The target is ribosomal protein S13 from Endopterygota, a component of the small ribosomal subunit; the sequence used may cover only one domain. The site combines an extended loop near the N-terminus, the helix that follows it, and a loop and helix near the C-terminus. The binder is an antibody Fv. The structures here are models, so every effect on binding is a prediction rather than a measurement.

Target: MKAMGLAPDLPEDLYYLIKKAVAMRKHLERNRKDKDSKFRLMLVESRIHRLTRYYKTKSVLPPNWKYESSTASALVA

Starting design: VH: EVKLDETGGGLVQPGRPMKLSCVASGFEFTIYTMNWVRQSPEKGLEWVAQITHILFGYETYYSDSVKGRFTISRDDSKSSVYLQMNNLRVEDMGIYYCTGSNFGREYWGQGTSVTVSS VL: DVVMTQTPLSLPVSLGDQASISCRSSQSVLARNGTNYLRWYLQKPGQSPKVLIYKASNRASGVPDRFSGSGSGTDFTLKISRVEAEDLGVYFCSQGLYYPITFGGGTKLEIK

Backbone model:
Amino acid sequence: MKAMGLAPDLPEDLYYLIKKAVAMRKHLERNRKDKDSKFRLMLVESRIHRLTRYYKTKSVLPPNWKYESSTASALVA
Amino acid sequence: EVKLDETGGGLVQPGRPMKLSCVASGFEFTIYTMNWVRQSPEKGLEWVAQITHILFGYETYYSDSVKGRFTISRDDSKSSVYLQMNNLRVEDMGIYYCTGSNFGREYWGQGTSVTVSS
Amino acid sequence: DVVMTQTPLSLPVSLGDQASISCRSSQSVLARNGTNYLRWYLQKPGQSPKVLIYKASNRASGVPDRFSGSGSGTDFTLKISRVEAEDLGVYFCSQGLYYPITFGGGTKLEIK
């Protein structure tokens, strides 16, 4: 049976993108009609998903790991 | 300055419970995986329990020697991790360290002593 | 469980000497991603362990360059190029690939 004994380090580039997306979501909570920021958030989250797939392919992240915006939003709480 | 400050140790009779606490400061606690590690002269360093962080789902893991008796938990709003120890045995005694790791960094507290005496 | 075996158990040195400590694991700690989940710690008297090396060869922040780690799979070495008084204490290796996380028994670095 194989299990990671220490959780793998979260890649720093992925973490900074997640923080950027969380900050943008916080902004959009207060500025719901800011369509430019809404579009930029979609672009950032697209990059998060691609980078996540890349790190899964390289076995840097667990294969079942996924970005969830609801979970990530707690980082700013 | 990074600090992990364990409290809650002391003298306890076998079969009784004890709860350890660890308060963190100086780093982004919410994305660090936290562990308890104990040290005794007889067994050296022993990993006890682990709780992952919010982005990895707060998963918990235990050594076989404590599984079913100990519970690790965390409260990110208080930057704290806990170890509830039930049905303590003499072999559980030692210095208990709180540790946290991420980003190639690893921090250890000063430890809190647990003595189990009949 | 992955057993971590350190040699020697005690390593007497003179200040300025090179020191070398071995750690062997009963199973490979080389992950599929090419990372060795092997750490080295120093515990000075009266203190908690401090990480020196992670991922077999990376020095932790603030660790002098006289410390170096090498090895892969099951055999790992920590070298100290010029031992100083502050380097004295007990050195531990640890693997983090498999649960339970396991530690070596320690190597005491001491003055001859």

Numbering is sequential along each chain, not by an antibody scheme. Binder residues carry the label VH or VL, and unlabelled residues belong to the target. Each design is compared with the parent, the best design up to that point.

The first design combines VH E28P/I31L with VL Y98E. In CDR-H1, VH Glu28 forms a salt bridge with Lys19 and hydrogen bonds to Tyr15, a ring that both it and VH Ile31 lie against. VL Tyr98, in CDR-L3, touches Lys2. The variant's predicted grip on the target is far looser than before, and it has no reliable binding mode. Proline cannot supply the glutamate's polar contacts, which may be part of the cause.

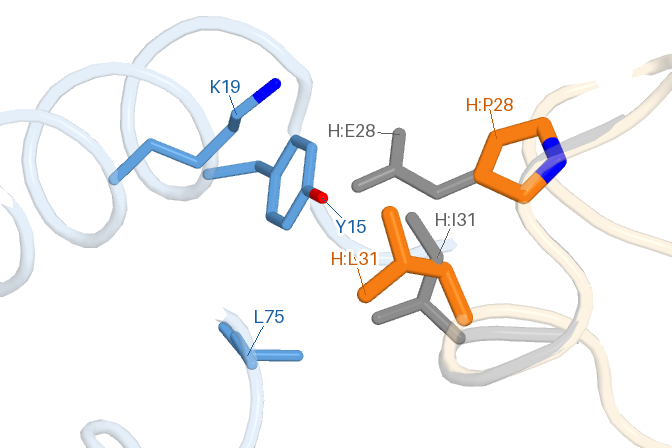
VH E28P/I31L laid onto the parent's pose near Tyr15, Lys19 and Leu75, with old side chains gray, new ones orange and target residues blue. The close-ups each come from a single predicted structure, whose polar contacts are dashed; only those that persist from model to model count as bonds in the text.

VH I31F with VL Y37F enlarges the residue beside Tyr15 and removes a hydroxyl from a CDR-L1 tyrosine that has no steady target contact. Predicted affinity worsens. VH Phe31 reaches Tyr15, Lys19 and Leu75, but VH Asn102 loses its hydrogen bond to the Leu10 backbone and VH Phe103 leaves Tyr15. The larger ring may gain its contacts at the expense of CDR-H3.

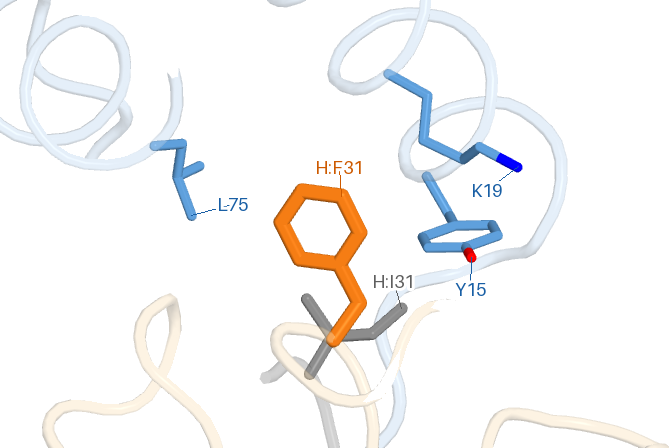
VH I31F with Tyr15, Lys19 and Leu75.

VH L55Y/F56Y with VL G96I alters the hydrophobic tip of CDR-H2 along with CDR-L3. VH Leu55 contacts Leu10, Ala72 and Leu75 and bonds to Trp65 through its backbone, while VH Phe56 nestles among Ala7, Pro8, Leu10, Leu61 and Trp65. VL Gly96 pairs with the backbone of Gly5 and Leu6. The modelled hold is much looser, with no dependable pose. Burying hydroxyls in this nonpolar patch is a plausible cost, though the substitutions cannot be separated.

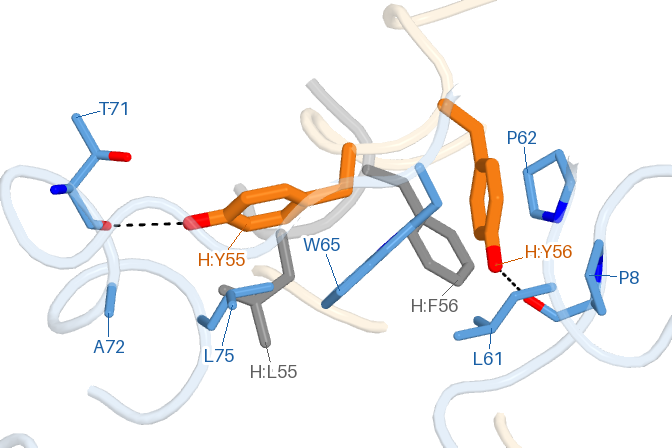
VH L55Y/F56Y with Pro8, Leu61, Trp65, Ala72 and Leu75.

Next comes VH T52S/N102D with VL L97Y. VH Thr52 grazes Ala7, VH Asn102 hydrogen bonds to the Leu10 backbone, and VL Leu97 pairs with the Gly5 backbone. The computed grip is far looser, and the model cannot place the binder with confidence. One possible reason is that aspartate lacks the amide's hydrogen bond donor and brings negative charge near Asp9.

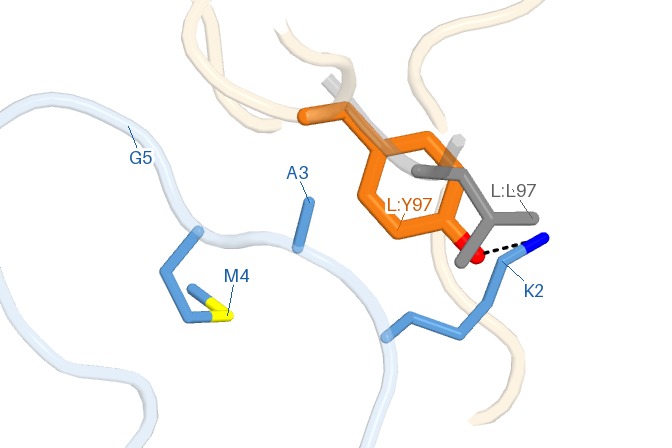
VL L97Y with Lys2, Ala3, Met4 and Gly5.

VH N102Q alone lengthens the CDR-H3 amide that bonds to the Leu10 backbone. Predicted affinity improves. VH Gln102 keeps the hydrogen bond and also rests against Asp9 and Leu10, so the extra methylene seems to add packing without spoiling the polar contact. This design becomes the parent.

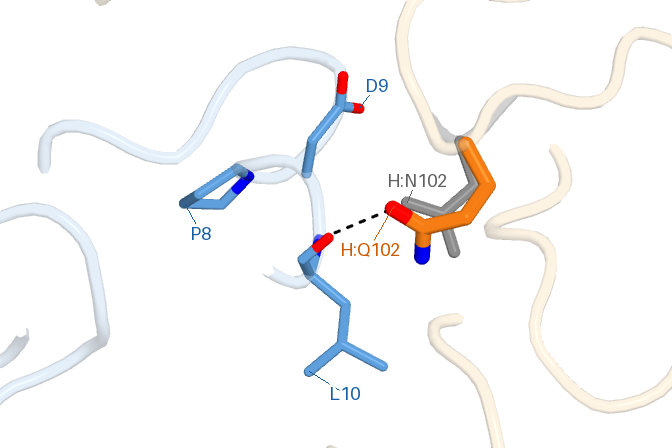
VH N102Q with Pro8, Asp9 and Leu10.

VH F103Y/G104N with VL Y99F changes both third loops. VH Phe103 lies on Leu10, Glu12 and Tyr15, and the VH Gly104 backbone bonds to Asp9. VL Tyr99 covers Met4 and Gly5 and hydrogen bonds to their backbone. The predicted hold becomes much looser, and no convincing pose emerges. An added hydroxyl in VH or a lost one in VL could disturb the fit, but the cause is unresolved.

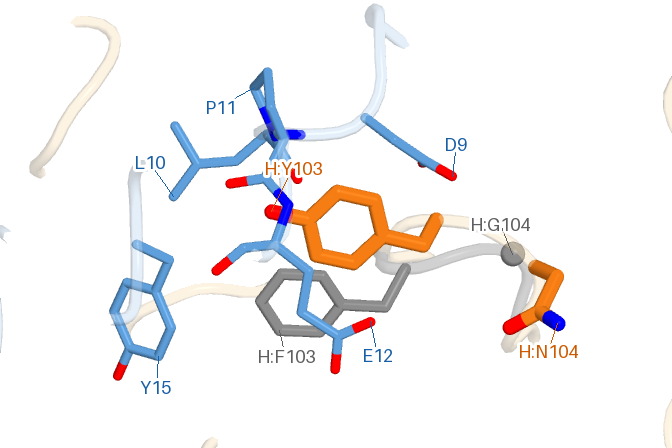
VH F103Y/G104N laid onto the parent's pose near Asp9, Leu10, Glu12 and Tyr15.

VH E28I puts a hydrocarbon in place of the carboxylate that engages Tyr15 and Lys19. The variant's modelled grip is looser than before. VH Ile28 still touches Tyr15, but the hydrogen bond and salt bridge are gone, and VH Phe103 slips off Leu10. As a lone substitution, this is good evidence that packing does not replace the polar contacts here.

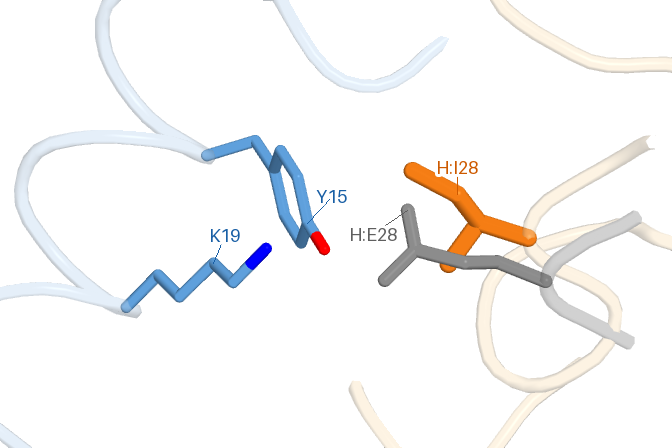
VH E28I with Tyr15 and Lys19.

VH G104H with VL R39I replaces the glycine whose backbone bonds to Asp9 and an arginine that leans on Leu6. Predicted affinity worsens sharply, leaving no trustworthy pose. The histidine ring may crowd CDR-H3, or the arginine may be needed beside Leu6; the design does not distinguish these.

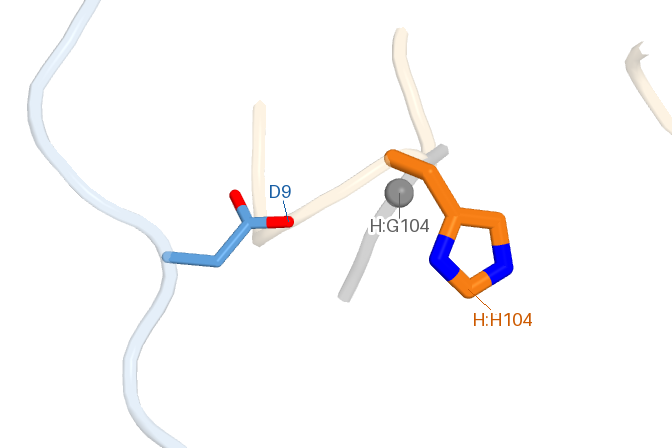
VH G104H laid onto the parent's pose beside Asp9.

VH I31M with VL I101N exchanges one isoleucine on Tyr15 and another on Gly5 and Leu6. The computed hold is looser. VH Met31 keeps Tyr15 and reaches Leu75, while VL Asn101 retains only Leu6. VL Tyr99 also loses Gly5, and VH Thr33 loses Ala7. Poorer seating of the target's N-terminal loop may outweigh the methionine's longer reach.

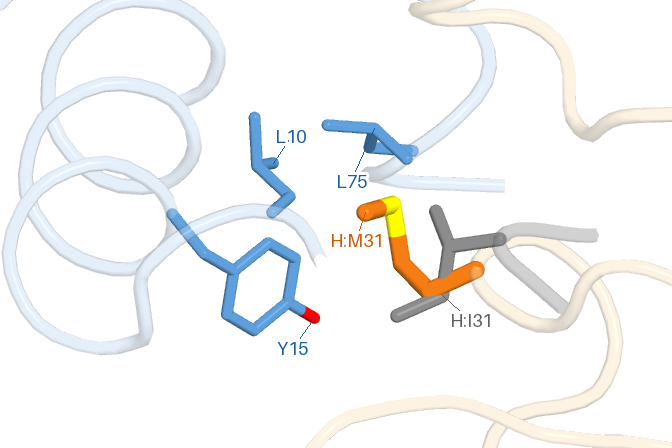
VH I31M with Leu10, Tyr15 and Leu75.

VL L97N/Y99S puts small polar residues into CDR-L3. In this parent, VL Leu97 pairs with the Met4 backbone, and VL Tyr99 packs and hydrogen bonds along Met4 and Gly5. The predicted grip is tighter than before. VL Ser99 still touches Met4 and bonds to its backbone, while VL Asn97 only brushes Ala3 and Leu6. VH Gln50 gains a bond to the Ala7 backbone and VH Tyr61 meets Gly5, although VH Thr33 leaves Ala7. Less bulk probably lets the target's loop settle toward VH. Both substitutions carry forward.

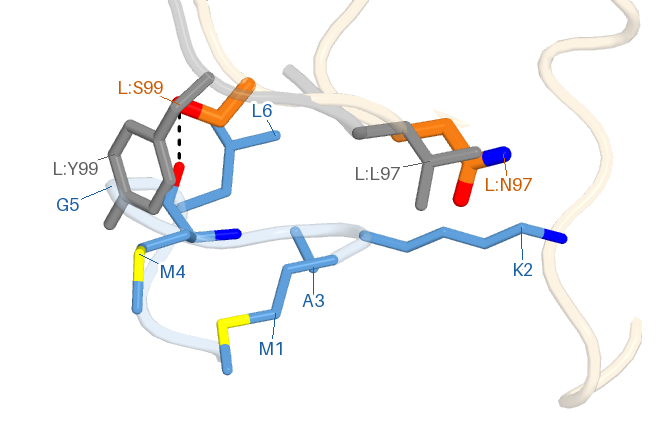
VL L97N/Y99S with Ala3, Met4, Gly5 and Leu6.

VH Y58L with VL G96R/I101R follows. VH Tyr58 has no steady target contact, VL Gly96 now just skims Leu6, and VL Ile101 packs against it. Predicted affinity improves. VH Leu58 makes no steady contact either, and both arginines only graze Leu6. Elsewhere, VH Ile31 gains Leu10 and VH Leu55 loses Tyr15. These contacts do not explain the gain, but the three substitutions enter the parent together.

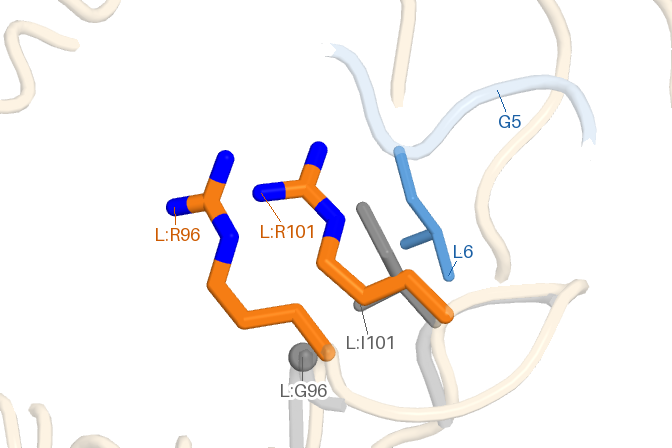
VL G96R/I101R with Gly5 and Leu6.

VL Y98Q removes a ring that by now has only glancing contact with Leu6. The modelled hold is neither tighter nor looser. VL Gln98 is just as peripheral, suggesting that this side chain contributes little, and the parent keeps its tyrosine.

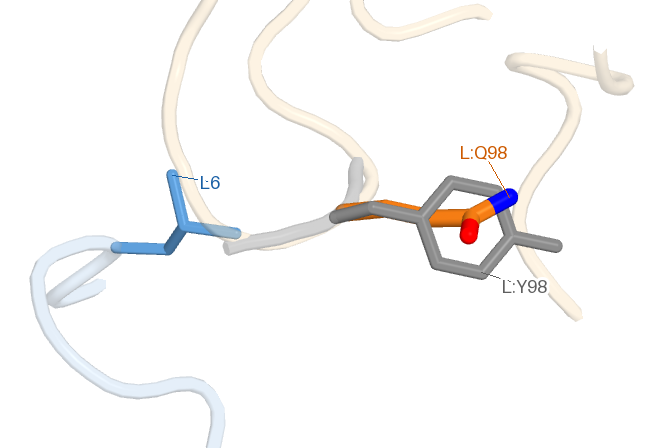
VL Y98Q with Leu6.

VL R96S/Y98Q/S99Y changes two residues at the fringe of Leu6, plus the serine that bonds to the Met4 backbone and touches Met4 and Leu6. The variant's predicted grip is looser. VL Ser96 gains packing and a backbone bond with Leu6, but VL Tyr99 contacts only Leu6. VH Trp47 loses Gly5, VH Gln50 loses its bond to that residue, and VH Ile31 leaves Leu10. Since VL Y98Q is neutral alone, the other substitutions are the likelier cause, perhaps by drawing the target's loop away from VH.

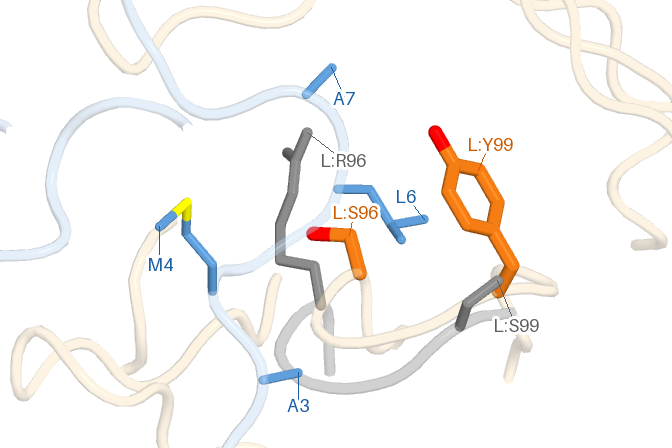
VL R96S/S99Y with Ala3, Met4, Leu6 and Ala7.

VH L55G/Q102M/F103Y alters the leucine on Ala72 and Leu75, the glutamine bonded to the Leu10 backbone, and the phenylalanine on Leu10, Glu12 and Tyr15. Predicted affinity falls steeply, and the pose becomes uncertain. Glycine gives up the leucine's packing and methionine cannot donate the amide's hydrogen bond, so several losses may add together.

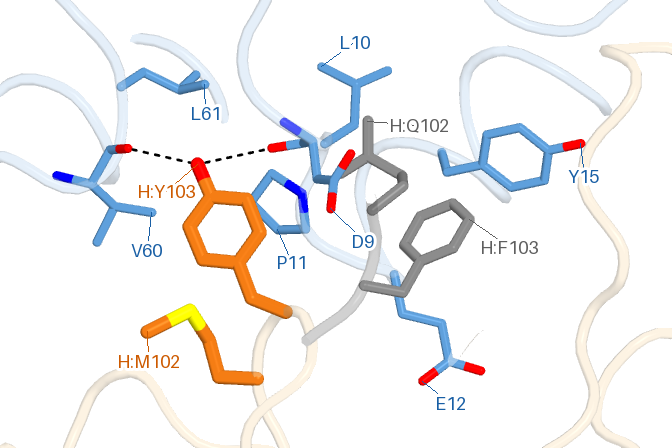
VH Q102M/F103Y with Asp9, Leu10, Glu12 and Tyr15.

VH I31L/L55I with VL R96T swaps isomers at the contacts with Leu10 and Tyr15 and with Ala72 and Leu75, and shortens the arginine near Leu6. The computed hold is far looser. VH Ile55 spreads over Leu10, Ile18, Trp65, Thr71 and Leu75, and VL Thr96 pairs with the backbone of Gly5 and Leu6. However, VH Leu31 misses Leu10, VH Trp47 and VH Gln50 stop packing on Gly5, and VH Tyr61 leaves Met4. The new contacts apparently come with a less favorable seating of the target.

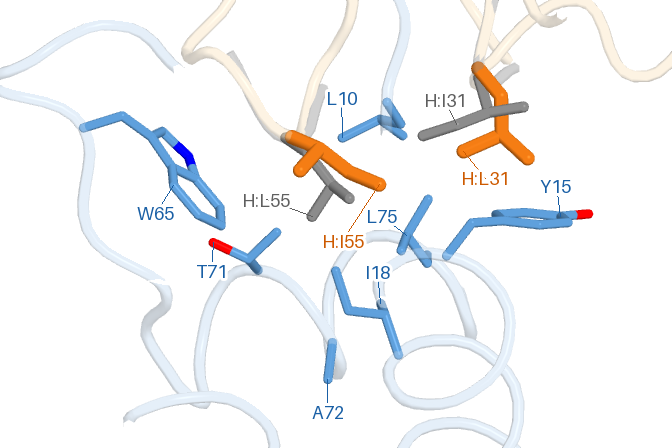
VH I31L/L55I with Leu10, Tyr15, Ile18, Trp65 and Leu75.

VH G104D with VL Y98Q adds an acid where the binder's backbone bonds to Asp9, and again replaces the tyrosine grazing Leu6. The predicted grip is no tighter or looser than before. VH Asp104 keeps the backbone bond despite the nearby like charge, and VL Gln98 stays marginal. Glycine is evidently not essential here, but the parent is unchanged.

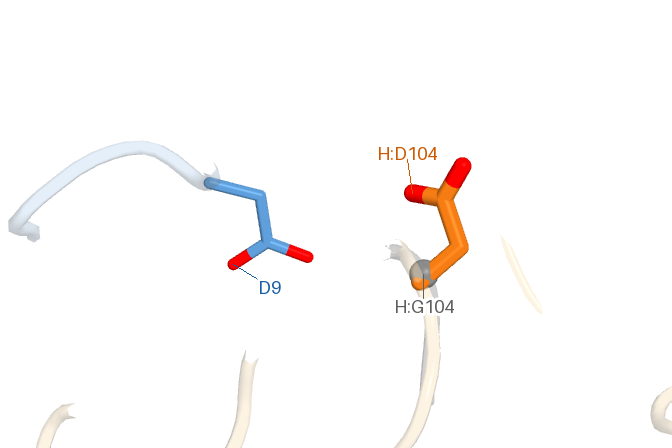
VH G104D with Asp9.

VH Q102N with VL S99Y restores two starting residues, replacing the glutamine on Asp9 and Leu10 and the serine on Met4 and Leu6. Predicted affinity worsens greatly. VH Asn102 keeps its bond to Leu10 but loses the packing, and VL Tyr99 again touches only Leu6. The same VH contacts with Gly5 and Leu10 disappear as with VL R96S/Y98Q/S99Y, which points to the tyrosine they share.

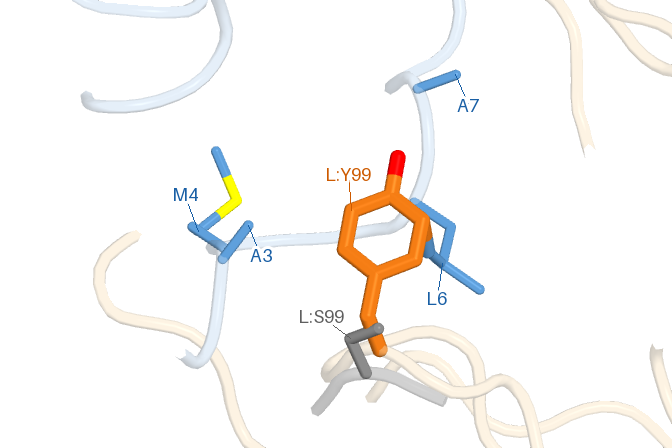
VL S99Y with Ala3, Met4, Leu6 and Ala7.

The best design overall carries VH Y58L/N102Q and VL G96R/L97N/Y99S/I101R. It is predicted to bind far better than the starting design, with a confidently modelled interface.

Its sequence: VH: EVKLDETGGGLVQPGRPMKLSCVASGFEFTIYTMNWVRQSPEKGLEWVAQITHILFGLETYYSDSVKGRFTISRDDSKSSVYLQMNNLRVEDMGIYYCTGSQFGREYWGQGTSVTVSS VL: DVVMTQTPLSLPVSLGDQASISCRSSQSVLARNGTNYLRWYLQKPGQSPKVLIYKASNRASGVPDRFSGSGSGTDFTLKISRVEAEDLGVYFCSQRNYSPRTFGGGTKLEIK

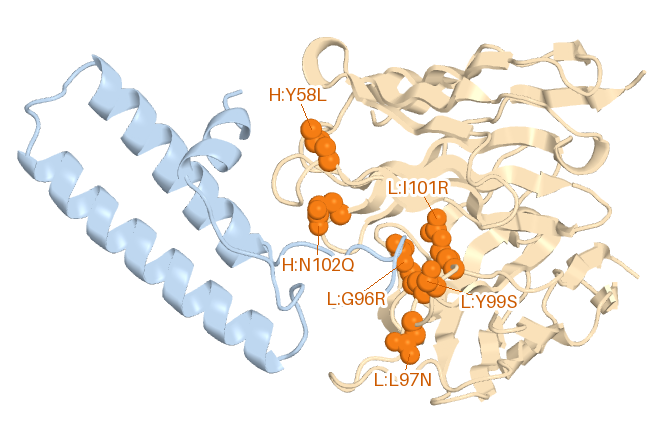
The whole final complex, with the target pale blue, the binder pale orange and the side chains that differ from the start as orange spheres.

The predictions favor a binder that engages the backbone of the target's N-terminal loop and covers the nonpolar surface beside it. The clearest preferences, each tested alone, are glutamate at VH 28 for Tyr15 and Lys19, and glutamine at VH 102 for Asp9 and Leu10. A small polar residue at VL 99 appears to suit Met4 while leaving Gly5 against VH Trp47, VH Gln50 and VH Tyr61. VH Ile31 and VH Phe103 cover Leu10 and Tyr15, while VH Ile54, VH Leu55 and VH Phe56 supply hydrophobic packing across Pro8, Trp65 and the C-terminal helix. VL Asn33 keeps a hydrogen bond to the Ser59 backbone throughout.

The models argue against losing the charge at VH 28, shortening VH 102 or returning tyrosine to VL 99. Every design that changes VH 31, 55, 56 or 103 fares worse, although always with other substitutions present. The arginines at VL 96 and 101 are worth keeping, even with their role unexplained, whereas VL 98 tolerates glutamine and VH 104 tolerates aspartate. Extra local contacts are a poor guide to predicted affinity when they cost the established ones around Gly5 and Leu10.